The target is the toxin RelE.

Target sequence: MSDAPTDSPAPYRVEVASPARRDLQRLPSRIVHAVIEFISGPLAGNPHRLSKPLRNDLAGLHSARRGDYRVLLRIDDPNHTIVVVRIDHRAHAYRT

Starting nanobody (the binder), numbered sequentially along the chain: EVQLVESGGGLVQAGGSLRLSCVASGITIKYNSLAWYRQPPGNERDWVATILADLTFYADSVKGRFTVSRDNAKNTLYLQMNSLEPEDTATYYCWDYAGKIWGQGTLVTVSS

Every structure and binding outcome described here is a computed prediction, and none has been measured.

The first step is F57W, in the binder's CDR2, where F57 rests against the target's helical residues L24, V32 and I36. The substitution is predicted to weaken binding. W57 touches the same residues, and the binder's W47 gains a hydrogen bond to target H33. The contacts do not explain the loss, though the larger indole may fit this hydrophobic patch less comfortably. The starting sequence remains the working design.

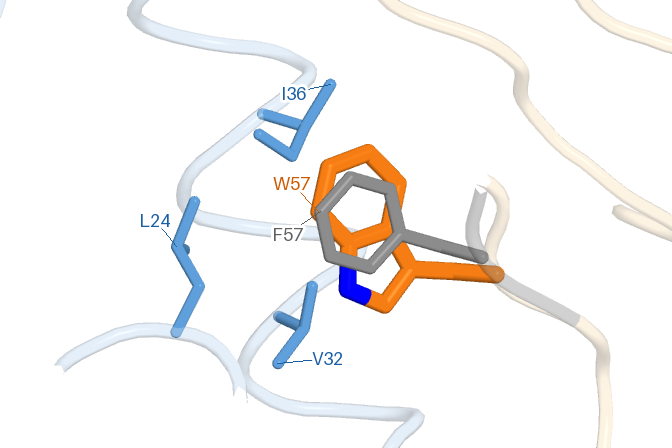
F57W beside target L24, V32 and I36, with the old side chain in gray, the new one in orange and the target's residues in blue. Each close-up shows one of several predicted models, with close polar atoms joined by dashes; some don't hold up in repeat predictions, and the text doesn't count them.

Next is L52W, also in CDR2. L52 lies against target V14 and V16, on a strand, and I36, on a helix. Computed binding goes down. W52 keeps these partners, reaches L24 and I39, and hydrogen-bonds to S40, but the binder loses the S33 hydrogen bond to target S40 and the D54 salt bridge with target R21. Binder Y58 gains a backbone hydrogen bond to target S29. The bulky ring probably wins its contacts by displacing its neighbors, and L52 stays.

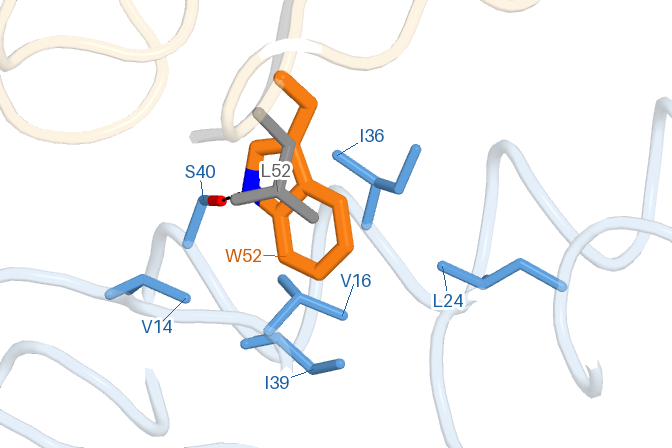
L52W with target V14, V16, L24, I36, I39 and S40.

Y58N replaces a CDR2 tyrosine that only grazes target S29. Predicted binding is about the same. N58 is just as distant, suggesting that the ring contributes little to the interface. The working design keeps Y58.

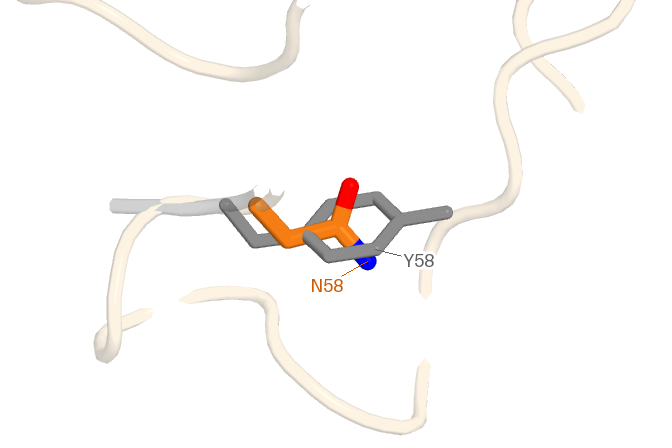
Y58N, with no target residue close enough to be drawn.

In CDR1, Y31 leans on R13 of the target's strand, and this step makes it Y31T. The substitution is predicted to be harmless, with no real gain. The much smaller threonine still touches R13, so this contact does not seem to need an aromatic ring. It is not carried forward.

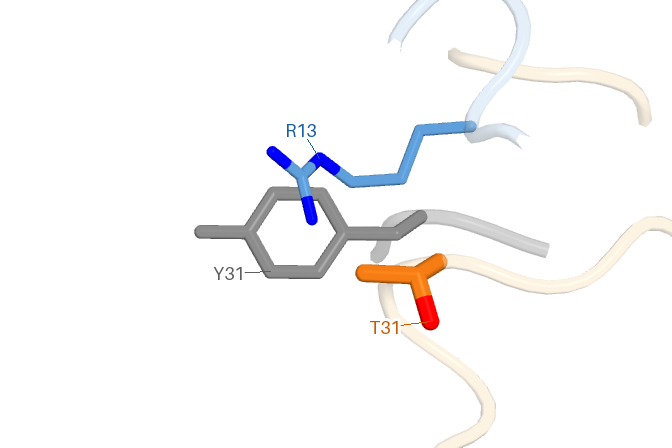
Y31T next to target R13.

L55M changes a CDR2 leucine that contacts target V16 and R21. This is predicted to stabilize the complex. M55 holds on to both and extends to L24 and Q25 on the target's helix. Methionine is longer, unbranched and flexible, which probably lets it lie along the nonpolar parts of these side chains and cover surface that leucine cannot reach. L55M enters the working design.

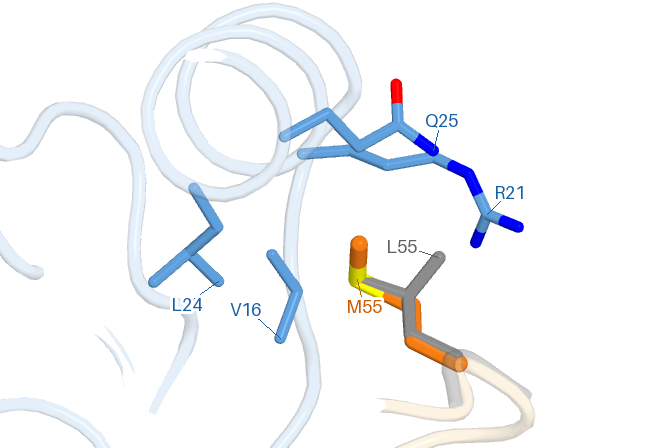
L55M among target V16, R21, L24 and Q25.

On that background, L52K puts a charged side chain where leucine meets target V14, V16 and I36. Computed binding drops sharply. K52 touches V14 and hydrogen-bonds to its backbone, but no longer contacts V16 or I36. Elsewhere, binder A98 loses target P11, while the Y58 backbone bonds to target S29. The likely cost is that of placing a charge in a hydrophobic site with no acidic partner, while giving up leucine's packing. L52 is retained.

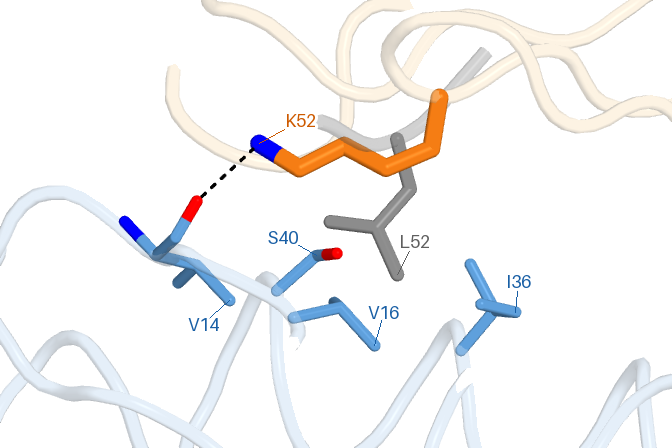
L52K with target V14, V16, I36 and S40.

A53P alters the neighboring CDR2 residue, an alanine in light contact with target V14, E15 and V16. The substitution is predicted to destabilize the complex severely. P53 only brushes V14, and the binder's L52 loses both V14 and V16. Proline restricts the backbone and removes its amide hydrogen, so it plausibly reshapes the loop and draws L52 away from the strand. A53 stays.

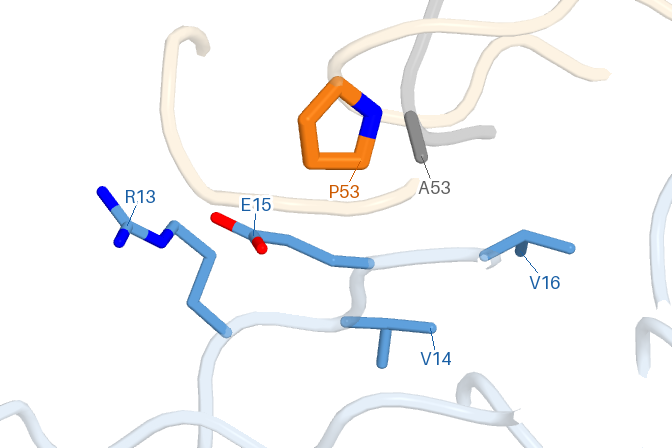
A53P alongside target R13, V14, E15 and V16.

L52I exchanges the leucine against target V14, V16 and I36 for its isomer. Computed binding hardly moves. I52 keeps the same partners, and the backbone of binder A53 gains a hydrogen bond to target R21. Taken with tryptophan and lysine, this suggests that the site suits a medium-sized aliphatic side chain, with some freedom in its branching. The working design keeps leucine.

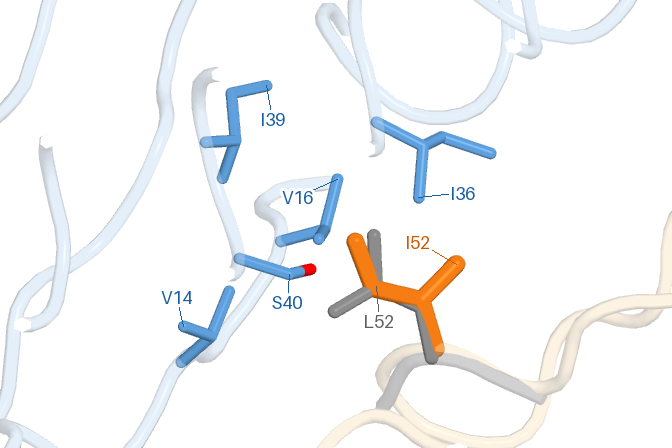
L52I with target V14, V16, I36, I39 and S40.

Y31H swaps the tyrosine resting on target R13 for a smaller, more polar ring. No appreciable change in binding is predicted. H31 touches R13 and also hydrogen-bonds to it. If the arginine is largely exposed, that bond may simply replace one with water. The substitution is not kept.

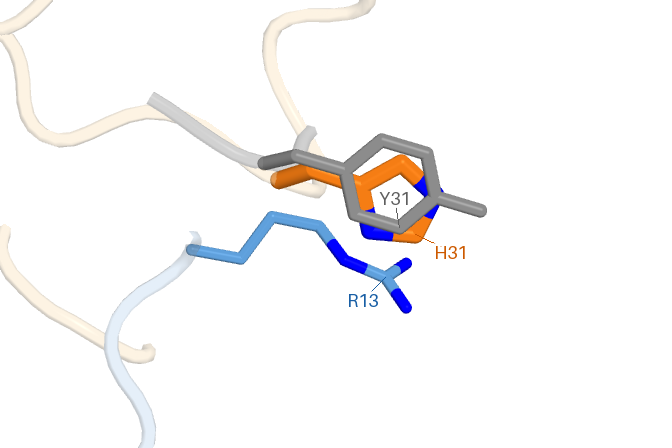
Y31H next to target R13.

Y58H revisits the binder tyrosine at the fringe of target S29. The predicted effect is neutral. H58 remains at the fringe, and although binder M55 loses its contact with target V16, the outcome does not reflect it. As with asparagine, the side chain here seems to matter little, and Y58 stays.

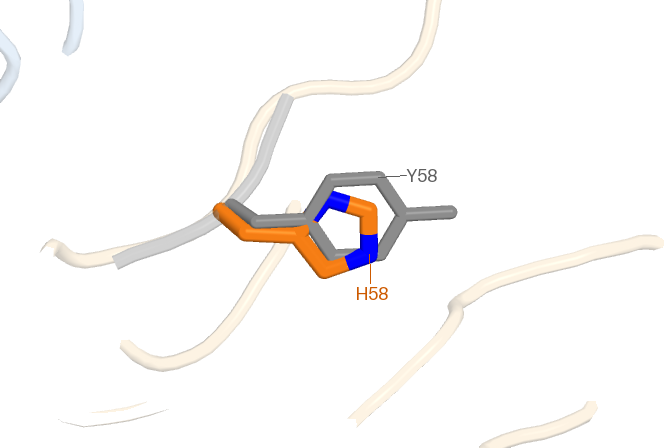
Y58H, with no target residue near enough to be shown.

With Y31M, a flexible nonpolar chain replaces the ring against target R13. Computed binding stays level. M31 touches R13 and finds no other partner. Unlike at binder position 55, methionine apparently has no further surface to cover, and it is not adopted.

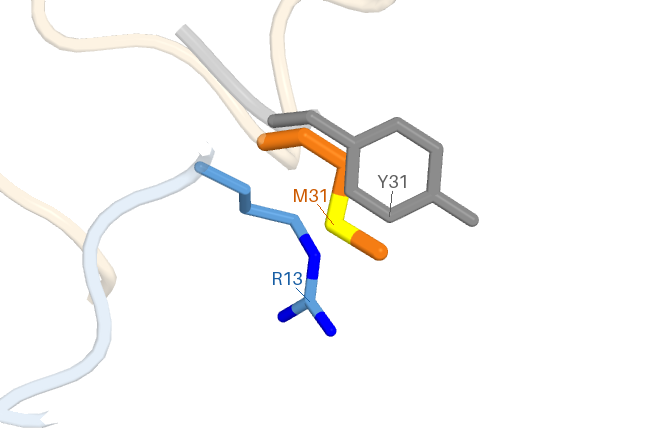
Y31M next to target R13.

F57L shrinks the CDR2 side chain that covers target L24, V32 and I36. It is predicted to be harmless, though no better. L57 keeps V32 and I36 but lets go of L24, and binder Y37 loses its packing against target H33. The patch appears to tolerate a somewhat smaller hydrophobic residue more readily than a larger one such as tryptophan. F57 remains.

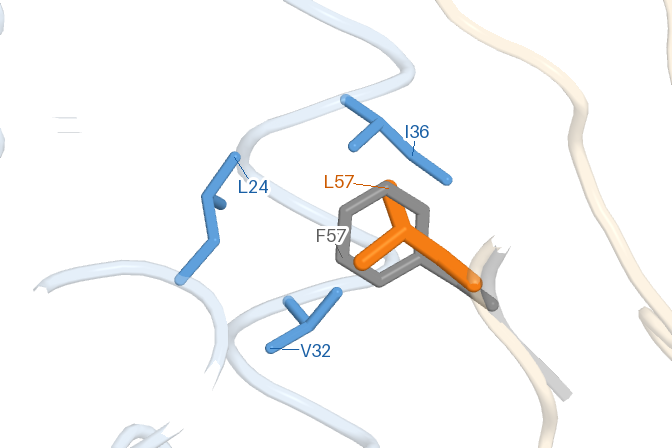
F57L beside target L24, V32 and I36.

Y31I tries a branched aliphatic residue in place of the tyrosine on target R13. Predicted binding is essentially unchanged. I31 makes the same contact, which again suggests that shape matters little here. The working design is unaltered.

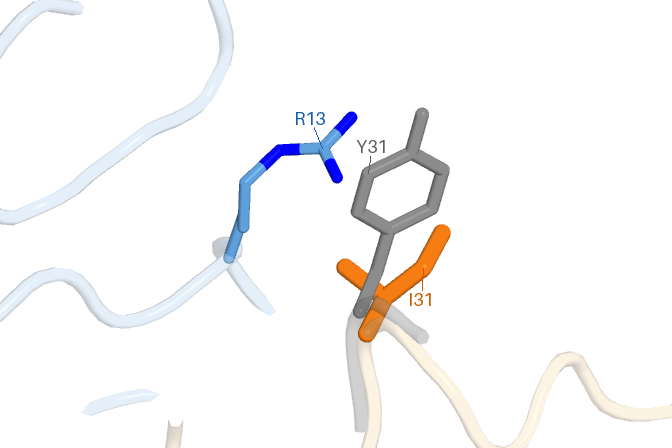
Y31I next to target R13.

In CDR3, Y97K replaces a tyrosine lying across I36, E37 and S40 on the target's helix. The substitution is predicted to be harmful. K97 forms a salt bridge with E37 and touches G41, but gives up I36 and S40. Binder S33 also loses its hydrogen bond to target S40, while the Y58 backbone gains one to target S29. A surface salt bridge, competing with water, probably cannot repay the loss of the ring's broad packing. Y97 stays.

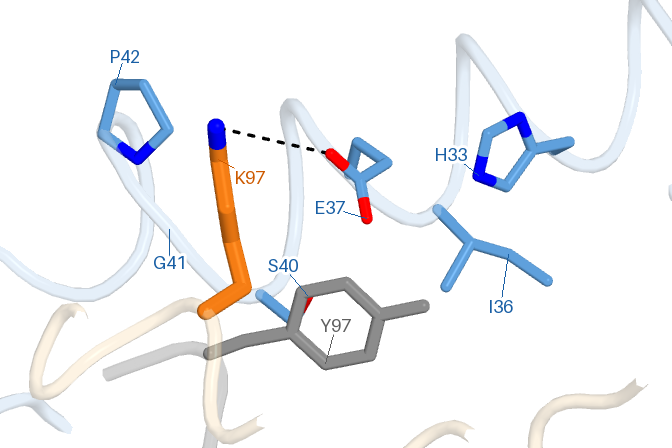
Y97K with target H33, I36, E37, S40, G41 and P42.

A98G removes the CDR3 methyl group that touches P11, in a loop of the target. Computed binding is much as before. G98 lies only loosely near P11 and S40, so the alanine's small contact seems to be worth little. Glycine is not carried forward.

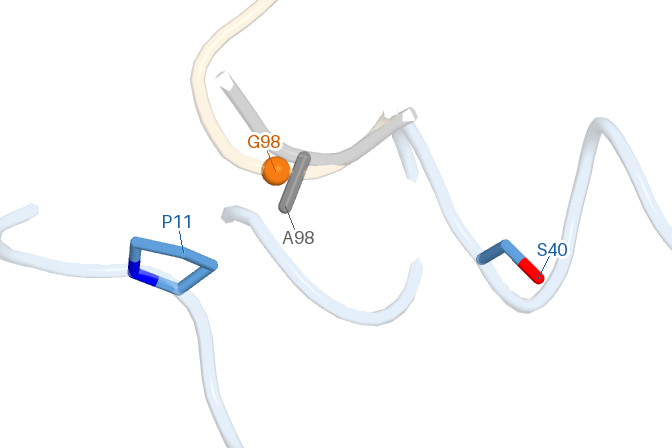
A98G near target P11 and S40.

Y31F takes the hydroxyl off the tyrosine that contacts target R13. This is predicted neither to strengthen nor to weaken binding. F31 rests on R13 as tyrosine does, and the hydroxyl appears dispensable, in line with the other substitutions at this position. Y31 is kept.

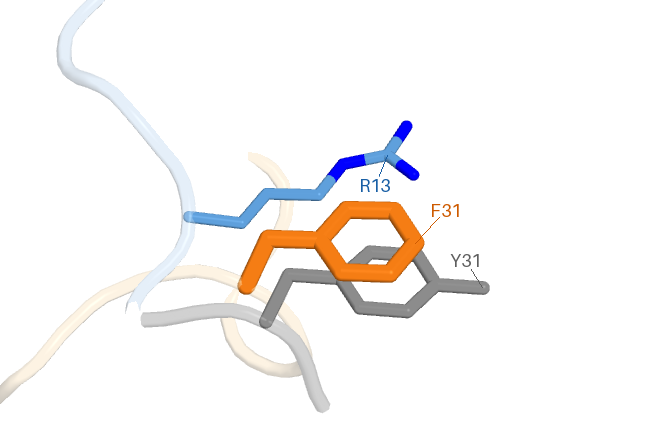
Y31F next to target R13.

A98Q gives a longer, polar side chain to the CDR3 alanine that touches target P11. Computed binding goes up. Q98 keeps P11 and hydrogen-bonds to the backbone of target Y12. Glutamine probably helps by reaching a backbone group that neither alanine nor glycine can engage. The binder's Y58 backbone also bonds to target S29, but that bond appears in harmful steps too, so it is a poor explanation by itself. A98Q joins L55M in the working design.

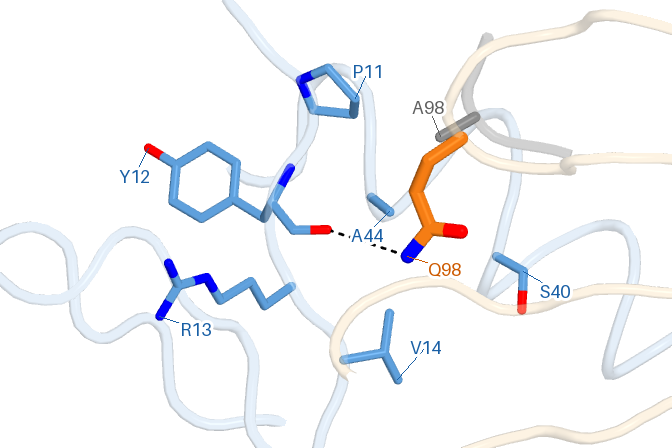
A98Q with target P11, Y12, R13, V14, S40 and A44.

G99L adds a side chain to a CDR3 glycine that has no consistent contact with the target. The predicted stability of the complex is about the same. L99 reaches target P11, which binder Q98 already touches, and further packing at this edge seems to add little. G99 stays.

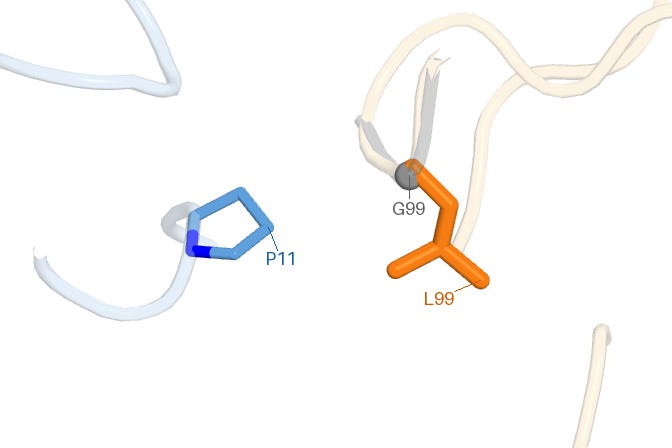
G99L near target P11.

The best design overall carries L55M and A98Q. It is predicted to bind far more strongly than the starting nanobody, and its interface is modelled with confidence.

Final sequence: EVQLVESGGGLVQAGGSLRLSCVASGITIKYNSLAWYRQPPGNERDWVATILADMTFYADSVKGRFTVSRDNAKNTLYLQMNSLEPEDTATYYCWDYQGKIWGQGTLVTVSS

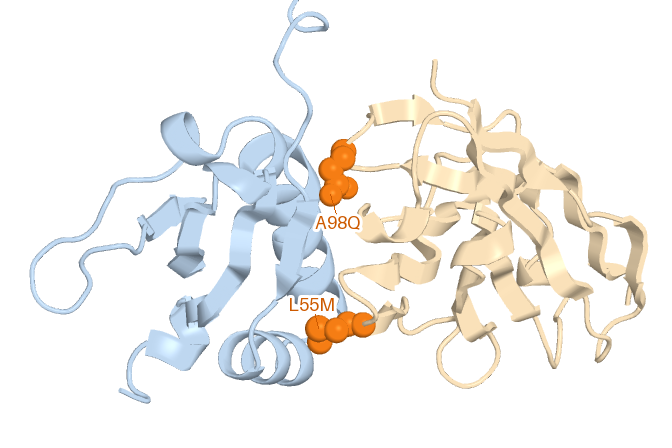
The whole final complex, with the target in pale blue, the binder in pale orange and the side chains that differ from the start as orange spheres.

The predictions favor a binder that covers RelE's hydrophobic patch, formed by V14, V16, L24, V32 and I36, with nonpolar CDR2 side chains of the proper size. That means leucine or isoleucine at binder position 52, phenylalanine or leucine at 57, and a long, flexible methionine at 55 that extends from target V16 and R21 to L24 and Q25. In CDR3, they favor tyrosine at 97, lying across target I36, E37 and S40, and glutamine at 98, bonding to the backbone of target Y12.

Around this core, binder S33 hydrogen-bonds to target S40. From the binder's framework, Y37 bonds to target H33 and E37, D60 and K63 bond to S29, and W47 rests against H33, while T50 of CDR2 touches I36. None of these binder residues is varied, so their individual worth is untested. Binder positions 31 and 58 accept every replacement tried, as does 99 in its single test, all without predicted gain.

The predictions argue against tryptophan at 52 or 57, lysine at 52 or 97, and proline at 53. A new hydrogen bond or salt bridge is favored when the existing packing survives, as with Q98, and disfavored when hydrophobic contact is given up to make it.